# A nanobody against a Niveispirillum plasmid stabilization protein

The target is a plasmid stabilization protein from Niveispirillum.

Target sequence: MASYEFSALAEEDALDIWCHIAADRPLAADRMLSRIHQAATRCAAFPGLGRRRLELSDDARVLPVDSYLLIYHAVPTGIIIDRILHAARDIDTEFSE

Starting nanobody, numbered sequentially along the chain: QVQLQESGGGLVQAGGSLRLSCAASERTDSINVMGWFRQAPGREREFLAQIRLKGGSTYYAESVKDRTTISRDNAKNTVYLEMNNLNADDTGIYFCAASELPVAFGERFYQYWGQGTQVTVSS

The two are predicted to dock like this:
């Protein structure tokens, strides 16, 4: 069965997203996290769903989820989610580190 | 199927501490996160703390993080909640919960729930 895991940075990204939204709209924060899990499930089943972004890395793929980008790579058991970043942020800076 | 059993509730004096245990059934391989919630009479269920079983990272509700610790016994399928400096507002039913998701925070992301254990704080 295809599965997904979060990198340590992606876990922090998810917490930051949830906390930021939940400060004003707790139900919307839960809905956003649900959409992230749903997108991750789809990508685990179909790893090629996200577009390749070779400027990020050789195996990076990106799928938009509302105003966020789900950045992941395929592994034999499914995918690993590397980051979840706001679309307006500089993606190159986050991966250059 | 995962079954959860809380223990360690009861009567506690104000200013005191509680230590709750949650035993999970065998075959917890599919469980990624365990957490604790509580519900006071007439109130909605409140998230307290969670621990990721792989790696042991923890997250606490802001309202209790200064006096609360969630921990796990690696040799057992058991998760613990310690809370210090109790007051009357801490009275309620405390629930253990488990999630198959790699990230959970709100109660809707937890699939398995214990029956709860009563904690009553007396003055």
């Amino acid at each position: 069965m295809a599965s997904y895991e979060f990198s340590a940075l992606a876990e922090e990204d998810a917490l930051d997203i949830w906390c930021h939204i939940a400060a004003d709209r707790p139900l919307a924060a839960d809905r956003m996290l649900s959409r992230i899990h749903q997108a991750a499930t789809r990508c685990a089943a179909f790893p090629g769903l996200g577009r390749r972004r070779l400027e990020l890395s050789d195996d990076a793929r990106v799928l938009p989820v509302d105003s966020y980008l789900l950045i992941y790579h395929a592994v034999p058991t499914g995918i690993i989610i590397d980051r979840i970043l706001h679309a307006a942020r500089d993606i190159d800076t986050e991966f250059s580190e | 199927q995962v079954q959860l059993q809380e223990s360690g509730g009861g009567l506690v004096q104000a200013g005191g501490s509680l230590r709750l245990s949650c035993a999970a059934s065998e075959r917890t391989d599919s469980i990624n996160v365990m957490g604790w919630f509580r519900q006071a009479p007439g109130r909605e269920r409140e998230f307290l703390a969670q621990i990721r079983l792989k790696g042991g990272s923890t997250y606490y509700a802001e309202s209790v993080k200064d006096r609360t610790t969630i921990s796990r016994d690696n040799a057992k399928n058991t998760v613990y909640l310690e809370m210090n400096n109790l007051n009357a507002d801490d009275t309620g039913i405390y629930f253990c919960a488990a999630s198959e998701l790699p990230v959970a925070f709100g109660e809707r992301f937890y699939q398995y729930w214990g029956q709860g254990t009563q904690v009553t704080v007396s003055s």

All structures and binding effects described here are inferred by computation, and none has been measured.

## 1. L101W

The replacement L101W, in the nanobody's CDR3, brings a large predicted loss. Leucine rests against the target's H37, whereas with tryptophan no reliable bound arrangement emerges. The indole may be too bulky for this spot. The starting design remains the incumbent.

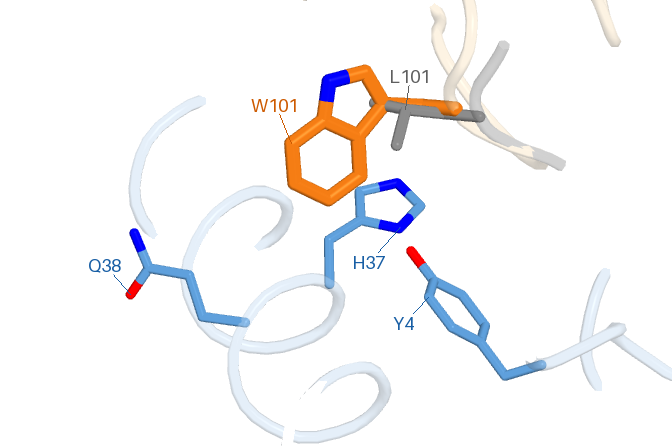
L101W near target Y4, H37 and Q38, with the old side chain gray, the new one orange and target residues blue. The close-ups each come from a single predicted structure, whose polar contacts are dashed; the text follows the consensus of the predictions, so the two can differ.

## 2. Q111D

Q111D, also in CDR3, is predicted to be tolerated. Neither glutamine nor aspartate makes a lasting contact with the target, and the added negative charge brings no evident benefit here. It is not adopted.

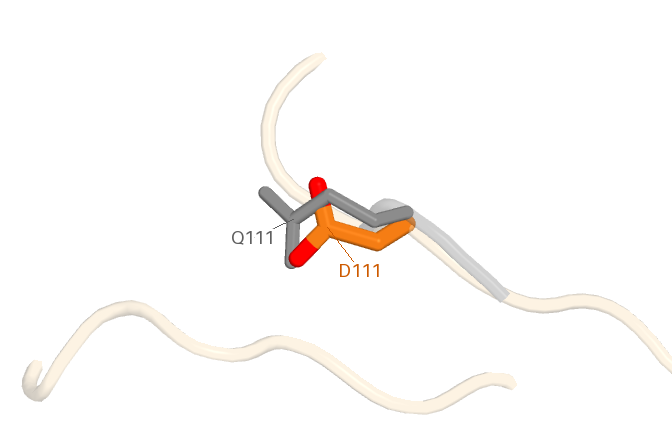
Q111D, with no target residue near enough to draw.

## 3. R52G

In CDR2, R52G is expected to make little difference. Arginine forms salt bridges with target E5 and E11, and glycine gives these up, while binder V103 gains contact with E11. The bridges appear dispensable, perhaps because water competes well for exposed charges. The incumbent stays.

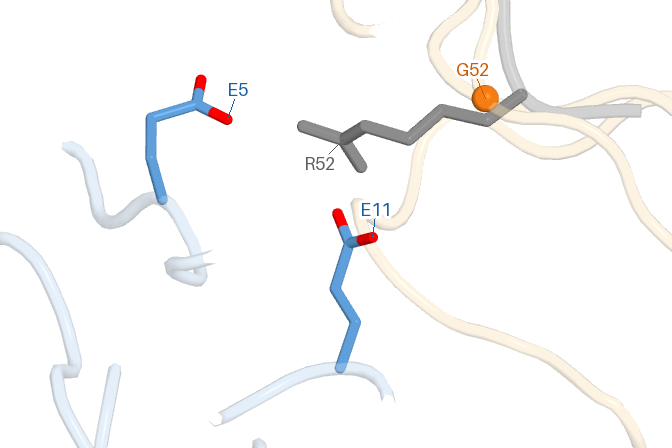
R52G beside target E5 and E11.

## 4. R108S

The predicted effect of R108S, in CDR3, is neutral. Arginine lies against target D30, which the shorter serine only grazes. The long, positive side chain seems to contribute little at this stage, though it is retained.

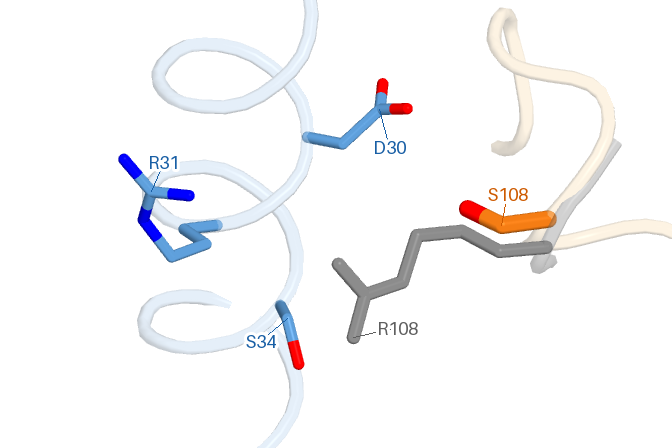
R108S beside target D30, R31 and S34.

## 5. R52K and Y59R

Together, the CDR2 replacements R52K and Y59R give a predicted gain. Lysine keeps the salt bridge to target E11 but not the one to E5, and arginine takes over tyrosine's contact with target L15. In CDR3, V103 picks up E11 while P102 loses target H37.

Extra positive charge may suit this acidic stretch of helix, but neither replacement can be credited separately. Both enter the new incumbent.

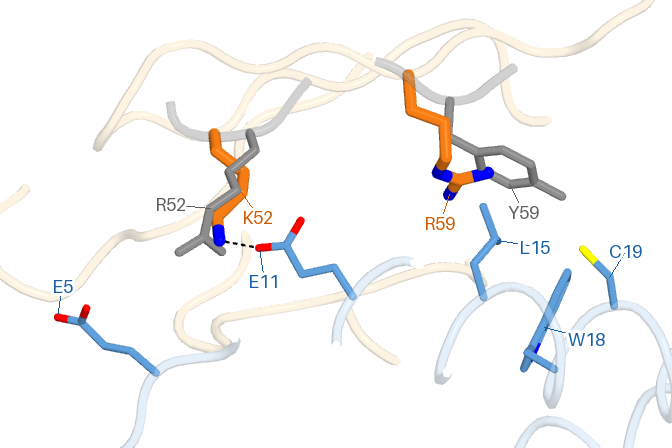
R52K and Y59R with target E5, E11, L15, W18 and C19.

## 6. F105L

F105L, in CDR3, is expected to hurt severely. Phenylalanine nestles among target A14, L15, W18 and L33, a hydrophobic patch on the helices. With leucine, the complex cannot be modelled with confidence. Hydrophobicity alone seems insufficient, and the ring's breadth and flatness may matter. F105 stays.

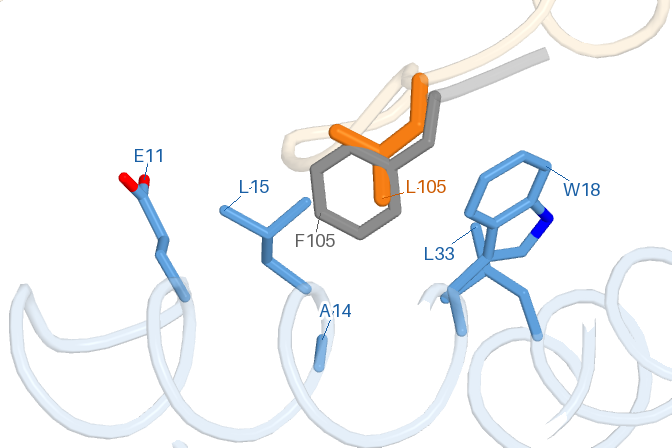
F105L among target E11, A14, L15, W18 and L33.

## 7. P102Y

A large predicted loss follows P102Y, in CDR3. Proline sits against Y4 and F6 on a target strand, and the tyrosine variant finds no dependable binding mode. Proline both restrains the backbone and offers a compact nonpolar face to aromatic rings, so either role could be missed. The replacement is discarded.

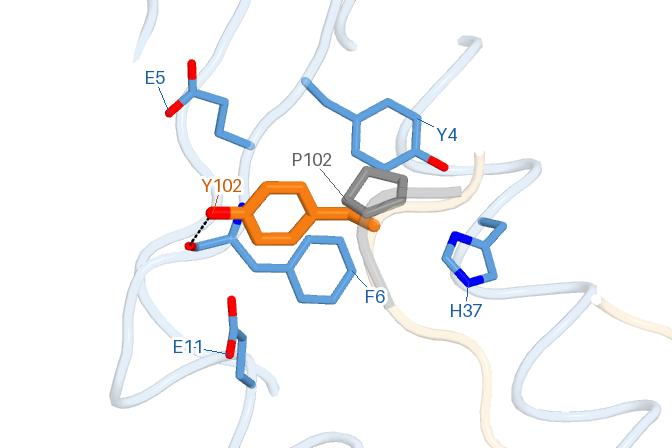
P102Y near target Y4, E5, F6, E11 and H37.

## 8. P102S

P102S is predicted to be damaging. Serine merely brushes target F6 and E11, in place of proline's close fit with Y4 and F6. A small polar group is probably a poor partner for those rings, and proline is kept.

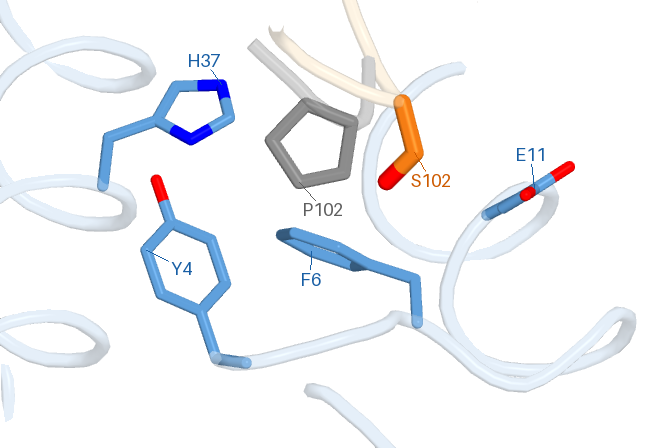
P102S near target Y4, F6, E11 and H37.

## 9. P102H and V103L

Combining P102H with its CDR3 neighbor V103L is expected to hurt. Histidine preserves the contacts with target Y4 and F6. Leucine keeps valine's contacts with F6 and E11 and its backbone hydrogen bond to H37, and adds packing against L33 and H37. Binder F109 loses target S34.

Broader contact thus does not ensure a better prediction. Losing proline's rigidity is a plausible cause, but the two effects cannot be separated. Neither replacement is kept.

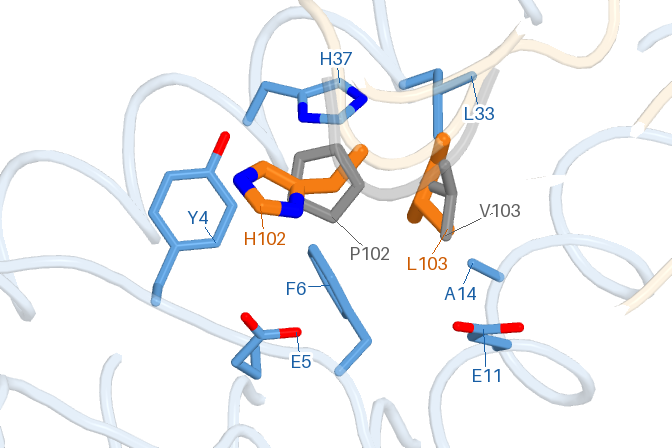
P102H and V103L with target Y4, F6, E11, L33 and H37.

## 10. P102T

P102T is predicted to be highly damaging. Like serine, threonine leaves target Y4 and makes only glancing contact with F6 and E11. The contacts do not explain why it fares worse than serine. The incumbent is unchanged.

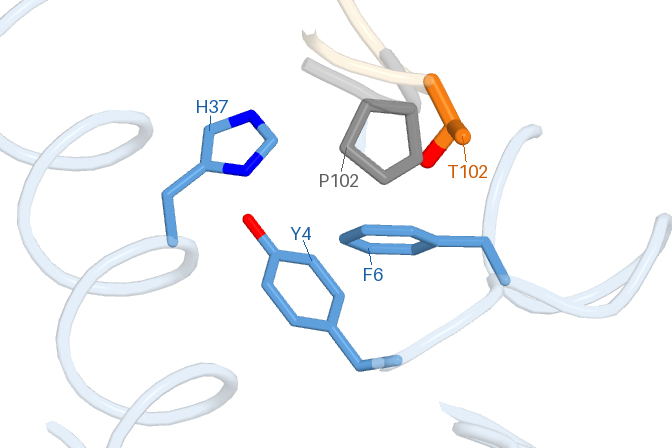
P102T near target Y4, F6 and H37.

## 11. F105V

For F105V, the result is a predicted loss. Valine still touches target L15, W18 and L33 but not A14. Binder V103 now reaches A14 and L33, and P102 regains H37, apparently without making up for the missing ring. Why valine suffers less than the larger leucine is unclear. Phenylalanine remains.

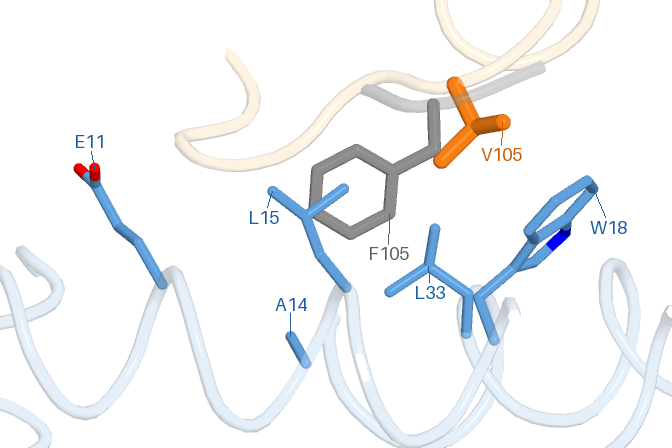
F105V among target E11, A14, L15, W18 and L33.

## 12. P102M

P102M incurs a large predicted loss. Proline's fit against target Y4 and F6 gives way to a complex with no trustworthy arrangement. Methionine is nonpolar but flexible, which again suggests that proline's shape and stiffness matter. It is not carried forward.

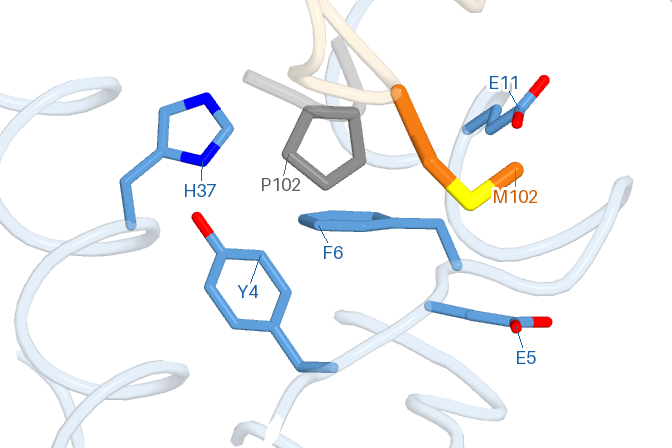
P102M near target Y4, E5, F6, E11 and H37.

## 13. F109L

F109L, in CDR3, is predicted to be advantageous. Phenylalanine spreads across target D30, L33, S34 and H37, while leucine engages just L33. Next door, binder R108 gains contact with target L27 and a backbone hydrogen bond to D30.

The smaller side chain may let the loop settle more closely along the helix while preserving a hydrophobic partner for L33. L109 joins the incumbent.

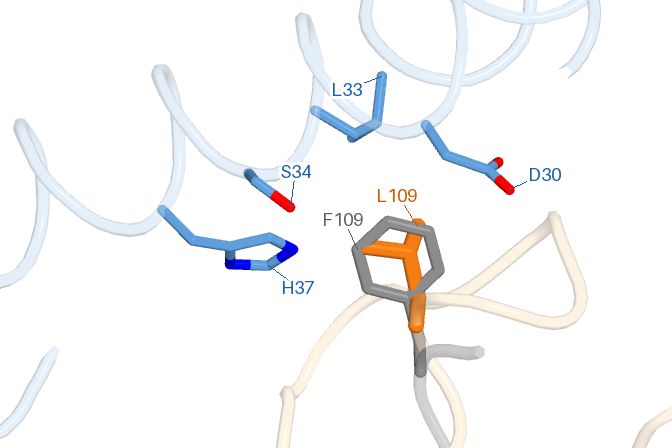
F109L beside target D30, L33, S34 and H37.

## 14. F105Y

F105Y is expected to hurt. Tyrosine retains the contacts with target A14, L15, W18 and L33, and adds a hydrogen bond to the backbone of E11. That bond may not repay the cost of removing water from a hydroxyl and fitting it into a nonpolar site. F105 is retained.

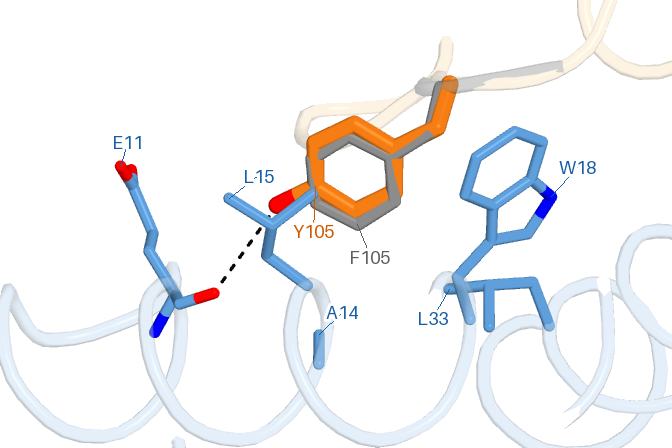
F105Y among target E11, A14, L15, W18 and L33.

## 15. P102I

With P102I comes a large predicted loss. In this incumbent, proline touches target Y4, F6 and H37. Isoleucine keeps only Y4, and binder V103 loses target E11. The disturbance to a neighbor suggests that proline helps hold the loop in shape, and it stays.

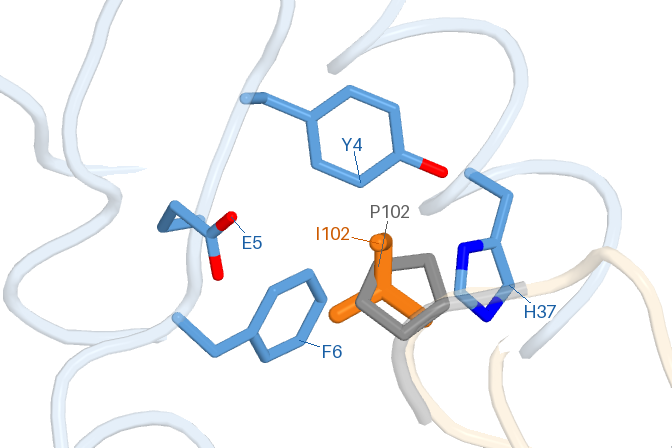
P102I near target Y4, E5, F6 and H37.

## 16. Q111D

Q111D, now made on a design carrying K52, R59 and L109, yields a predicted gain. Position 111 still has no lasting target contact, but others appear. Framework F47 meets target W18, CDR2 S57 hydrogen-bonds to target E11, and R59 hydrogen-bonds to the backbone of target A8.

The effect is presumably indirect, perhaps through loop conformation or overall charge. A replacement that was neutral in round 2 is expected to help in this setting, and D111 enters the incumbent.

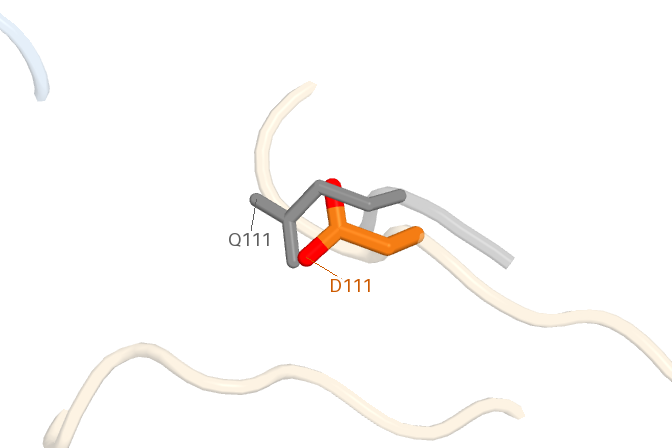
Q111D, with no target residue within drawing range.

## 17. R59Y

The reversal R59Y is predicted to be tolerated. Arginine provides a salt bridge to target E11, the hydrogen bond to A8 and contact with L15. Tyrosine instead hydrogen-bonds to E11 and lies along E11, E12 and L15, while binder S57 loses its bond to E11. The two arrangements appear comparable, so positive charge seems optional here. R59 stays.

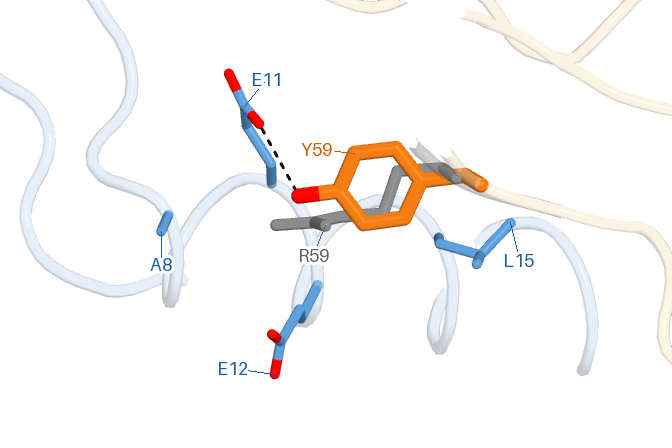
R59Y beside target A8, E11, E12 and L15.

## 18. F105V and E107F

Pairing F105V with E107F, both in CDR3, is expected to hurt badly. Valine holds target L15 and W18 but loses A14 and L33. At 107, phenylalanine only skims target D30, as glutamate does. Binder L109 gains D30, but the contacts that F47, S57 and R59 acquired in round 16 disappear.

The new ring evidently does not substitute for the lost one. F105V alone was unfavorable on an earlier incumbent, so the share due to E107F is uncertain. Both are dropped.

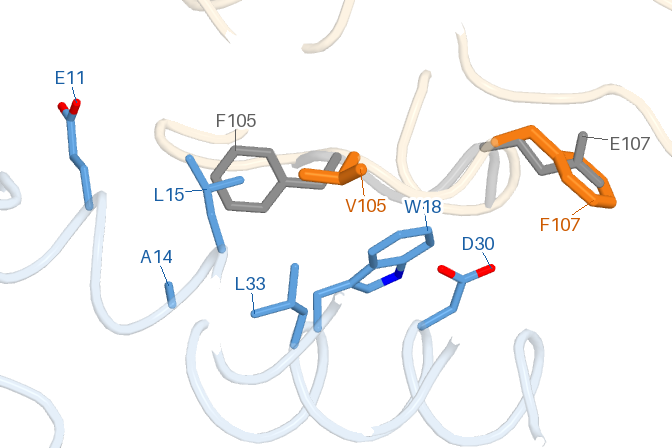
F105V and E107F with target A14, L15, W18, D30 and L33.

## 19. P102G

P102G is predicted to be severely damaging. The contacts with target Y4, F6 and H37 give way to no convincing bound structure. Glycine removes both the nonpolar ring and the backbone restraint, the two likely assets of proline. The incumbent stands.

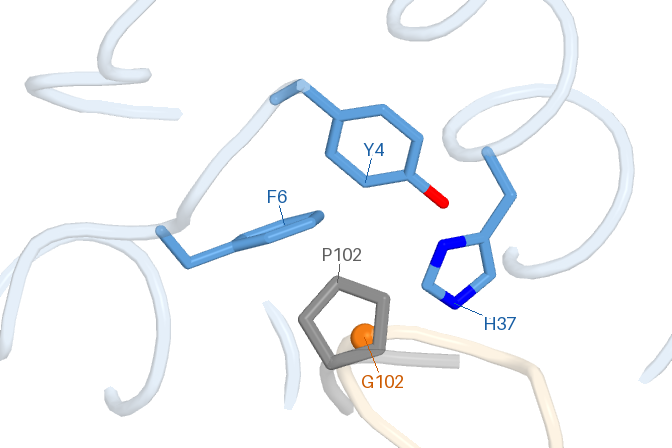
P102G near target Y4, F6 and H37.

## What the target wants

The best design is the incumbent from round 16, carrying R52K, Y59R, F109L and Q111D. It shows a large predicted gain over the start, and its interface is modelled with confidence.

Final sequence: QVQLQESGGGLVQAGGSLRLSCAASERTDSINVMGWFRQAPGREREFLAQIKLKGGSTRYAESVKDRTTISRDNAKNTVYLEMNNLNADDTGIYFCAASELPVAFGERLYDYWGQGTQVTVSS

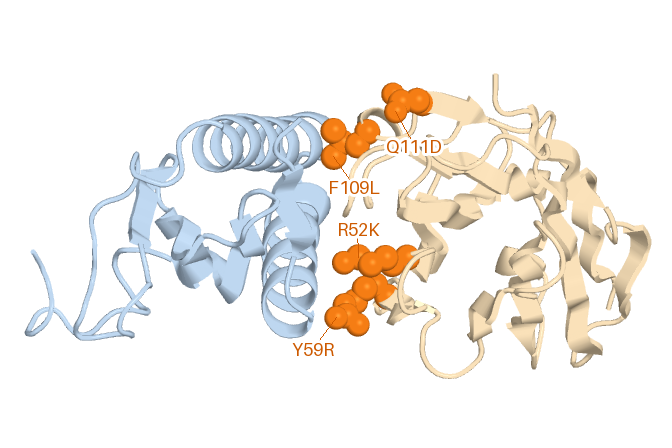
The final complex, with the target pale blue, the binder pale orange and side chains that differ from the start as orange spheres.

The predictions favor an interface carried by CDR3, with proline at 102 against target Y4, F6 and H37, and phenylalanine at 105 against target A14, L15, W18 and L33. Every design that changes either position fares worse. Beside the proline, binder L101 and V103 engage target H37, through side-chain packing and a backbone hydrogen bond respectively. At 109, leucine is preferred to phenylalanine, possibly because it lets R108 approach target L27 and D30.

The surroundings appear more permissive. Binder K52, S57 and R59 supply polar partners for target E11, although tyrosine serves about equally at 59 and the original arginine at 52 was dispensable. Framework F47 adds contact with target W18, and aspartate at 111 is favored only in the later background.

The predictions argue against tryptophan at 101, against giving up proline at 102, and against either shrinking the side chain or adding a hydroxyl at 105. An extra hydrogen bond or wider contact is not expected to help if it costs these close nonpolar fits.